Interviewer: The target is a eukaryotic U-box domain-containing protein, with this sequence: EVPDEYTCPITHELMTDPVLATDGHTYERTAIERWLQRRATSPKSGLALESTMLFPNHILRRIILEWKEMR

The starting minibinder is: SKEERKEKLRRLISMALQFDGSPEEQYKFGKVMYESLKPEMEELGTELAQNVIDAYKKLEGLVKEGASDEEINEAFEELREKLLEFLYKYAQ

A model of the two together, with the target as the first chain:
């Protein structure tokens, strides 16, 4: 029922605080922050990240909220 | 390699399209994008590369001057546009 694009690649659960990483993918903030504490790599590809900086994905957050309201 | 470069540029396109943030976040994001793309801009040395450089330097200068949120947002949106123009040309 939950679209895959709304789920975190690390937790496989619906994201509540989606953040964009420098691998071009969006993750749940707490999950990717925990991942980055151990290694500066992409959870999706395993390749090194150019930066560990994370950017809120406000567009996806809004899309997920709207999807939840329509259910 | 040529395919590795294209994959990098596609990641940067994805990031540029998805990003939406505050003026402070816009500067940090712009810097990450600029530094990531710097080798390609130096190697390709085109008008499109210079447009990215000019837009980034304008954004950086406005932030350092303490410019308004509106001025920073305008400069950032121009940077996004120039980034995407460069990226779409060379990611294909």
């Amino acid at each position: 029922e939950v679209p895959d694009e709304y789920t975190c690649p690390i937790t496989h659960e619906l994201m509540t605080d989606p953040v964009l990483a420098t691998d071009g993918h969006t993750y749940e903030r707490t999950a990717i922050e925990r991942w980055l504490q151990r290694r500066a790599t992409s959870p999706k590809s395993g390749l090194a990240l150019e930066s560990t900086m994370l950017f809120p994905n406000h567009i996806l957050r809004r899309i997920i909220l709207e999807w939840k309201e329509m259910r | 390699s040529k395919e590795e470069r294209k994959e990098k540029l596609r990641r940067l396109i994805s990031m540029a399209l998805q990003f939406d943030g505050s003026p402070e976040e816009q500067y940090k994001f712009g810097k990450v994008m600029y530094e990531s793309l710097k080798p390609e801009m130096e190697e390709l040395g085109t008008e499109l590369a210079q447009n990215v450089i000019d837009a980034y330097k304008k954004l950086e200068g406005l932030v350092k001057e303490g410019a308004s949120d509106e001025e920073i947002n305008e400069a950032f949106e121009e940077l996004r546009e120039k980034l995407l123009e460069f990226l779409y040309k060379y990611a294909q």

Designer: All structures here are predicted, and every effect on binding comes from a computed assessment of the interface rather than a measurement.

Interviewer: The first step takes binder Glu81 to Lys, in helix 4, where it has no steady target contact. What happens?

Designer: Predicted affinity is essentially unchanged, so the starting design remains the reference, the best so far. Lys81 is also clear of the target. Elsewhere, binder Ser36 loses its hydrogen bond to target Glu50 at no apparent cost.

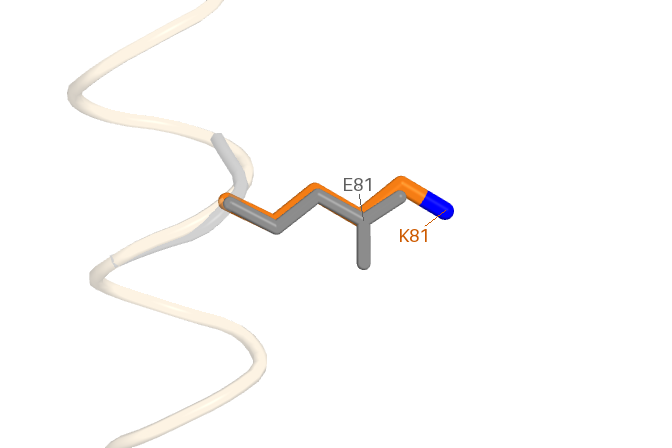
Glu81 to Lys, with no target residue nearby; close-ups show old side chains in gray, new ones in orange and target residues in blue. The close-ups each come from a single predicted structure, whose polar contacts are dashed; only those that persist from model to model count as bonds in the text.

Interviewer: What about binder Lys57 to Phe, in helix 3, also without a steady contact?

Designer: The score hardly moves, and the reference stays. The new ring finds no partner on the target.

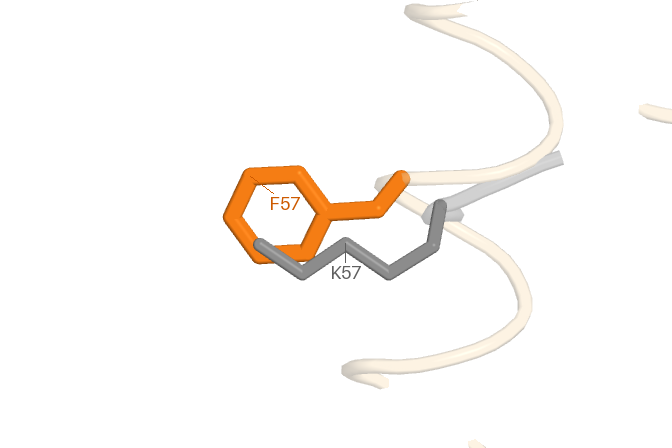
Lys57 to Phe, with no target residue close enough to draw.

Interviewer: Binder Arg11, in helix 1, lies against target Asp23. How does Arg11 to Lys fare?

Designer: It is expected to reduce affinity and is dropped. Lysine still touches Asp23, and binder Met15 picks up target Gly24. Positive charge alone seems insufficient; arginine's longer reach and broad, flat tip may suit this loop better.

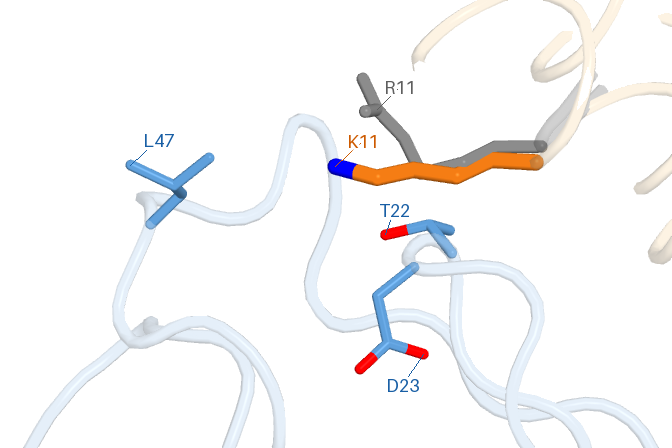
Arg11 to Lys, with target Thr22, Asp23 and Leu47.

Interviewer: And binder Asp20 to Ser, in the loop after helix 1, where it rests on target Ile59?

Designer: The two are level by the score, so Asp20 stays. Serine keeps that contact and hydrogen bonds to the backbone of target His58 and Ile59. A small polar group apparently serves here without a charge.

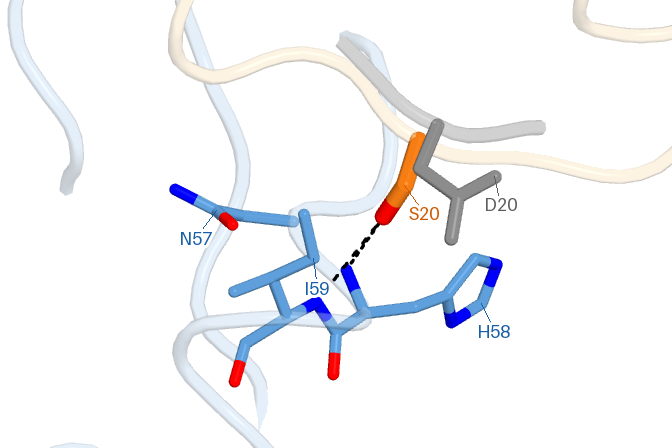
Asp20 to Ser, beside target Asn57, His58 and Ile59.

Interviewer: Binder Ser36, in helix 2, hydrogen bonds to target Glu50. What comes of Ser36 to Glu?

Designer: The variant is inferior by the score and is set aside. Glu36 sits against Glu50, and repulsion between the acids probably outweighs a new hydrogen bond from binder Arg11 to the backbone of target Thr22.

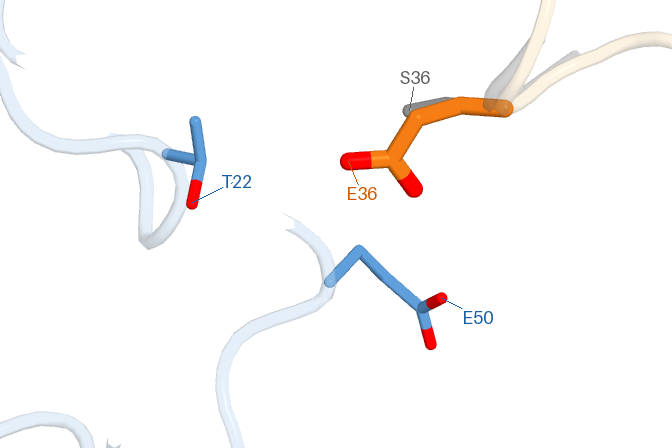
Ser36 to Glu, near target Thr22 and Glu50.

Interviewer: Binder Met15, in helix 1, touches target Thr22. What does Met15 to His do?

Designer: It is expected to reduce affinity sharply, so it goes no further. The prediction cannot place the binder reliably, leaving no contacts to read. A rigid, polar ring may fit poorly where flexible methionine can adapt.

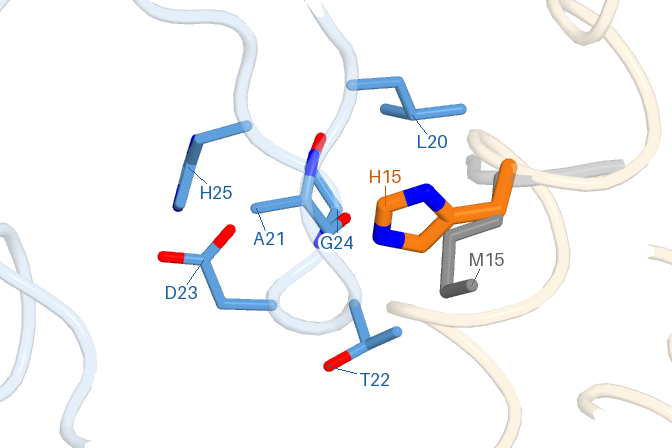
Met15 to His, overlaid on the earlier pose, with target Leu20, Thr22 and Gly24.

Interviewer: Next is binder Leu59 to Phe, in helix 3, with no steady target contact.

Designer: This is expected to enhance affinity and becomes the reference. Phe59 stays off the target, while binder Ser14 settles against target Gly24 and the hydrogen bond from binder Ser36 to target Glu50 disappears. These shifts offer no clear explanation, though the ring might adjust the binder's own packing.

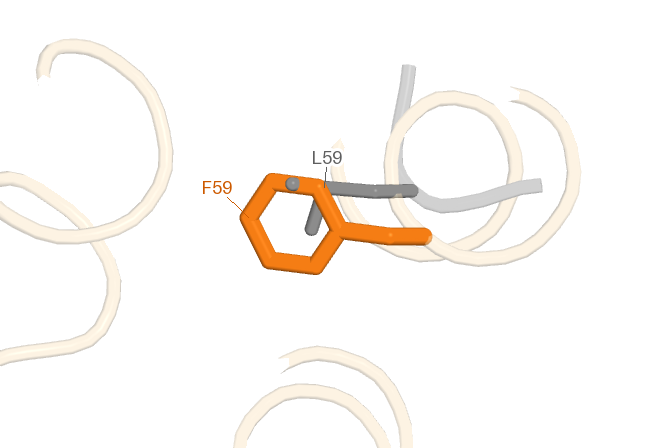
Leu59 to Phe, with no target residue within drawing range.

Interviewer: Binder Met15 now contacts target Leu20 and Thr22. What about Met15 to Lys?

Designer: It is far inferior by the score, with no dependable binding arrangement, and is rejected. Putting a long, charged side chain into a close, partly nonpolar spot is probably costly.

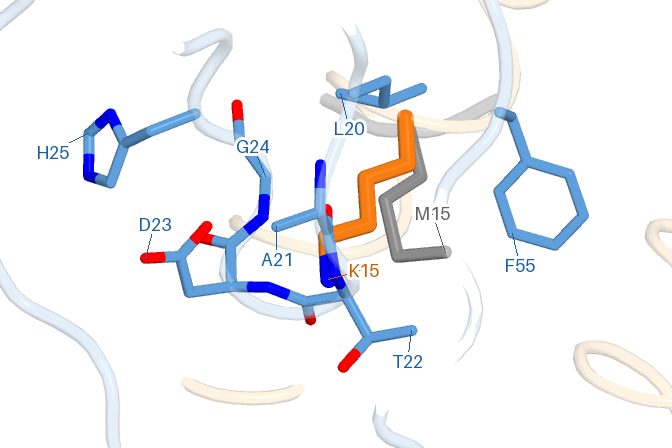
Met15 to Lys, overlaid on the earlier pose, with target Leu20, Thr22 and Phe55.

Interviewer: And binder Met15 to Ala, from those same contacts?

Designer: Alanine is superior by the score and enters the reference. It only grazes target Leu20, Ala21 and Gly24. Binder Arg11 gains target Leu47, and binder Asp20 gains packing and a backbone hydrogen bond with target His58. Binder Ser14 loses its packing on target Gly24, and binder Gln18 its hydrogen bond to target Thr26. Given histidine and lysine too, I infer that space is tight and a small residue lets its neighbours seat better.

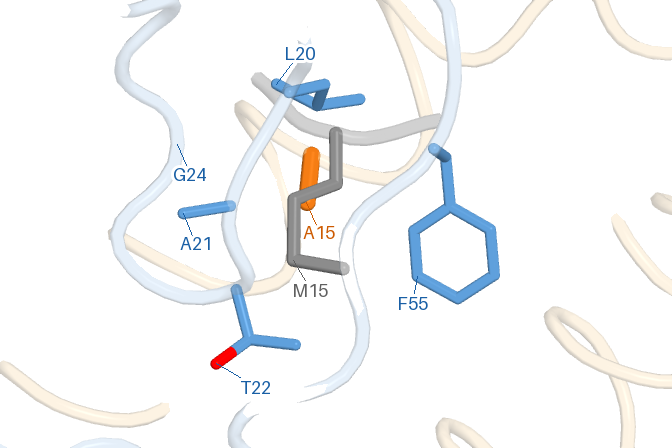
Met15 to Ala, with target Leu20, Ala21, Thr22 and Gly24.

Interviewer: This step pairs binder Arg11 to Ile with Asp20 to Ile. The arginine touches target Asp23 and Leu47 and hydrogen bonds to Ser45; the aspartate rests on target His58 and Ile59, bonding to their backbone.

Designer: A large loss of affinity is expected, and neither is kept. No reliable complex emerges. Isoleucine's side chain cannot hydrogen bond at either site, a plausible cause, but the two effects cannot be separated.

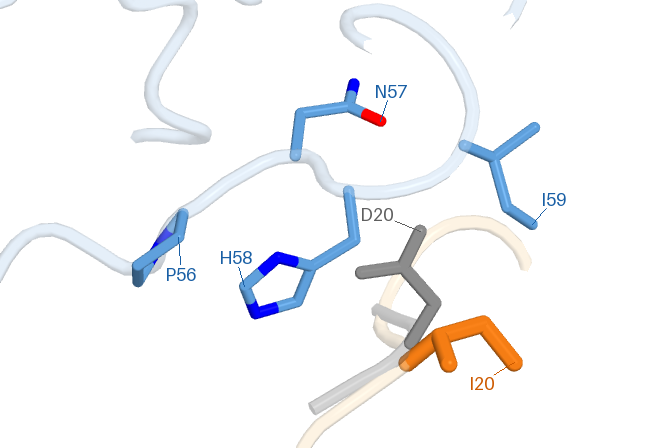
Asp20 to Ile, with target Pro56, Asn57, His58 and Ile59.

Interviewer: What about binder Arg11 to Asn, from the same contacts, with Leu12 to Thr? That helix 1 leucine just brushes target Thr22 and Glu50.

Designer: The pair is inferior by the score, so the reference holds. Asn11 retains only target Asp23, and Thr12 skims Thr22, while binder Glu4 and Glu7 take up target Leu47. Lost reach at position 11 would fit the lysine result, but Thr12 may contribute.

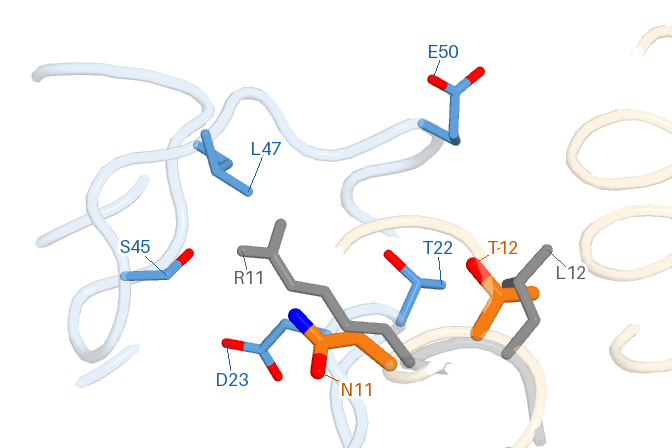
Arg11 to Asn and Leu12 to Thr, with target Thr22, Asp23, Ser45, Leu47 and Glu50.

Interviewer: Binder Phe19, in the loop, lies on target Phe55, and binder Lys28, in helix 2, on target Met53. How do Phe19 to Tyr and Lys28 to Arg fare together?

Designer: They are expected to reduce affinity greatly and are discarded. The binder's placement becomes uncertain. Both replacements look conservative, and this step alone cannot say which matters.

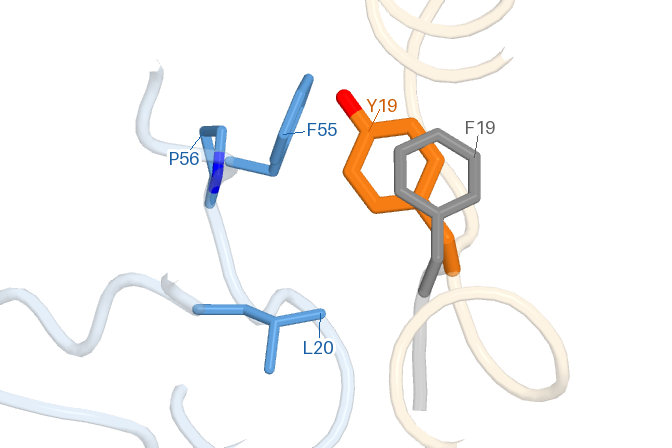
Phe19 to Tyr, overlaid on the earlier pose, with target Leu20, Phe55 and Pro56.

Interviewer: What if binder Phe19, still on target Phe55, goes to Ser?

Designer: That is far inferior by the score, and Phe19 stays. No trustworthy complex is predicted, probably because serine removes the nonpolar surface that covers Phe55.

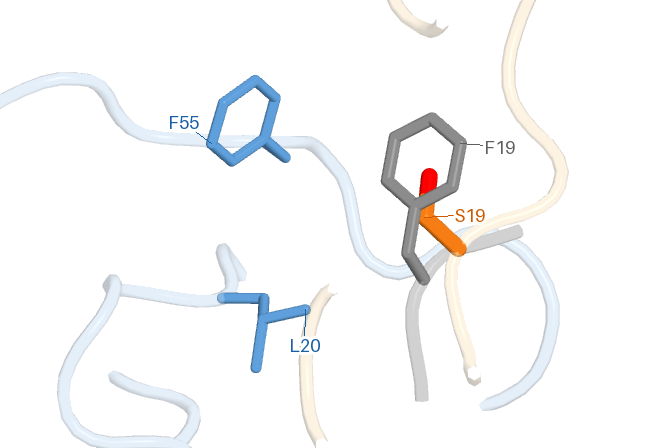
Phe19 to Ser, overlaid on the earlier pose, with target Leu20 and Phe55.

Interviewer: And binder Phe19 to Tyr alone, at that contact?

Designer: Predicted affinity falls steeply, again without a settled arrangement, so it is dropped. Tyrosine alone is therefore enough for a loss like the pair's. Its hydroxyl may crowd the site or be buried without a partner.

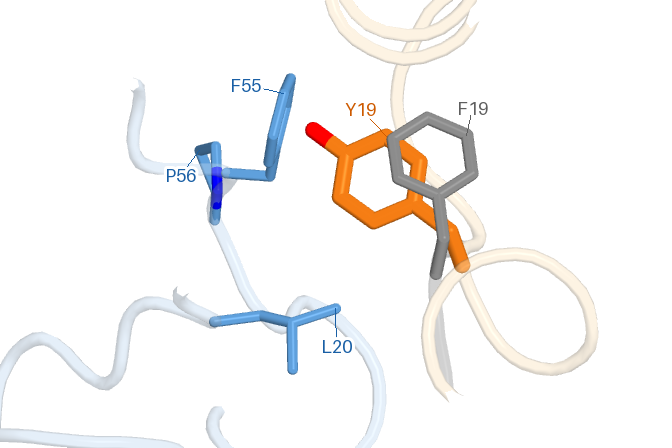
Phe19 to Tyr alone, overlaid on the earlier pose, with target Leu20, Phe55 and Pro56.

Interviewer: Now binder Ser22 to Thr, in the loop, joins Glu81 to Lys. Neither position steadily touches the target.

Designer: Together they are expected to enhance affinity, and both enter the reference. Neither gains a contact, so the cause is unclear. Lys81 alone was neutral in the starting design, but Thr22 has no separate test, so the credit stays with the pair.

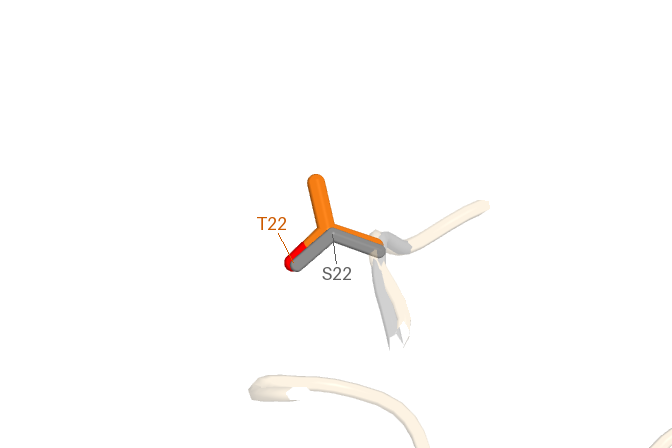
Ser22 to Thr, with no target residue near enough to show.

Interviewer: Binder Lys8, in helix 1, packs and forms a salt bridge with target Glu50. What about Lys8 to Asn, with Phe19 to Lys opposite target Phe55?

Designer: The combination is far inferior by the score, lacks a reliable placement and is rejected. Losing Phe19 would fit the earlier results there, though the share of Asn8 is unknown.

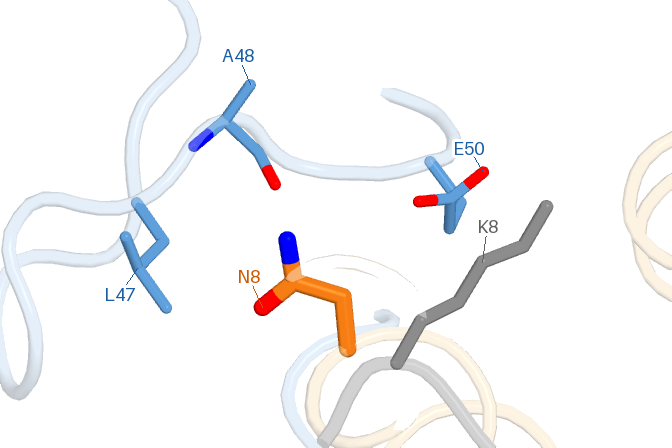
Lys8 to Asn, overlaid on the earlier pose, with target Leu47, Ala48 and Glu50.

Interviewer: Binder Ser36 now simply leans on target Glu50. How does Ser36 to Ala compare?

Designer: Expected affinity holds steady, and the reference stands. Alanine makes the same contact, suggesting that the hydroxyl is dispensable and the trouble with glutamate was its charge or size.

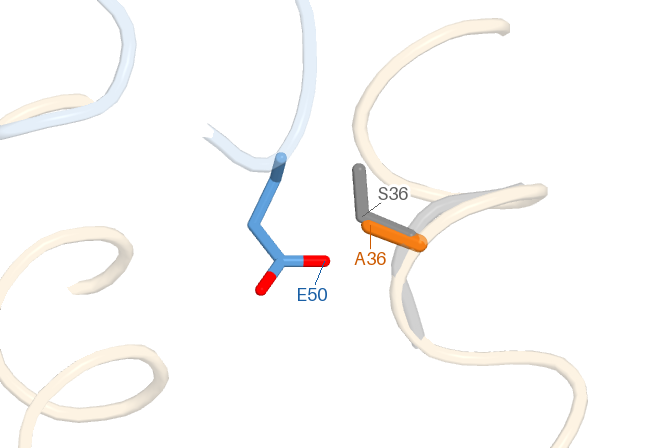
Ser36 to Ala, beside target Glu50.

Interviewer: And binder Lys8 to Gln, at the salt bridge with target Glu50?

Designer: It ties by the score, so Lys8 stays. Gln8 hydrogen bonds to the backbone of target Ala48. Binder Arg5 takes over the bridge to Glu50, and binder Glu4 and Glu7 touch target Leu47, which may compensate.

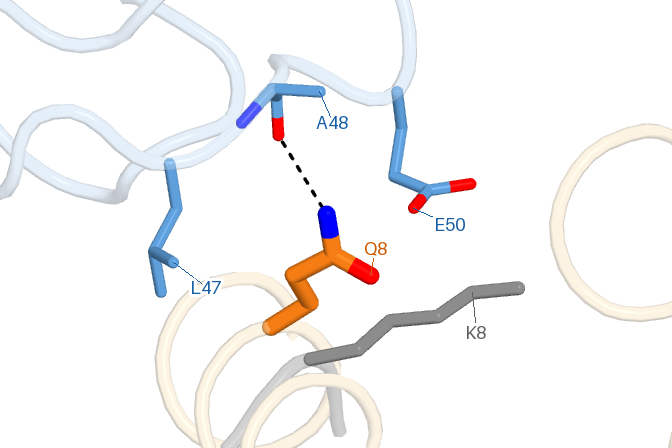
Lys8 to Gln, with target Leu47, Ala48 and Glu50.

Interviewer: Which design is best overall?

Designer: The one carrying Met15 to Ala, Ser22 to Thr, Leu59 to Phe and Glu81 to Lys. It is far superior to the start by the score, with a confidently predicted interface. Its sequence is: SKEERKEKLRRLISAALQFDGTPEEQYKFGKVMYESLKPEMEELGTELAQNVIDAYKKFEGLVKEGASDEEINEAFEELRKKLLEFLYKYAQ

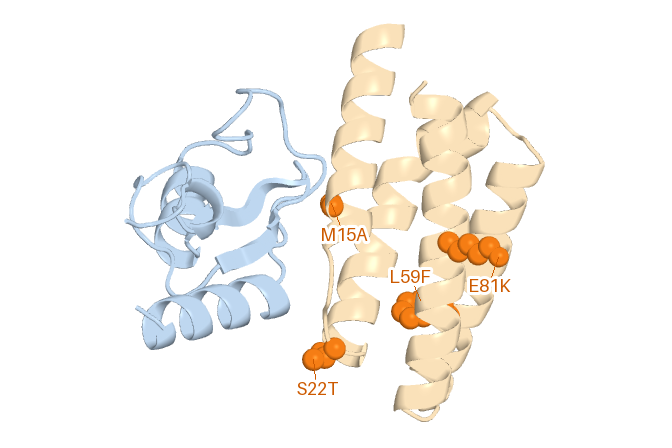
The final complex, with the target in pale blue, the binder in pale orange and side chains that differ from the start as orange spheres.

Interviewer: What does this target want from a binder?

Designer: The predictions favor nonpolar cover for target Phe55, from binder Phe19, Phe29 and Val32. At binder position 19, Tyr and Ser both fare far worse than Phe. Binder position 15 favors small alanine over methionine, and His or Lys should be avoided. Arginine is preferred at binder position 11, beside target Asp23.

A small polar residue, Asp or Ser, suits binder position 20, facing the backbone of target His58 and Ile59. Near target Glu50, binder position 36 accepts Ser or Ala but disfavors Glu, and position 8 accepts Lys or Gln.

Binder Ser14 and Gln18 hydrogen bond to the backbone of target Gly24, binder Glu25 meets target Pro56 and His58, and binder Lys28 touches target Met53. Like Phe29 and Val32, none is varied alone, so their preferences remain open. Away from the interface, the predictions favor binder Phe59 and the pairing of Thr22 with Lys81, for reasons the contacts do not reveal.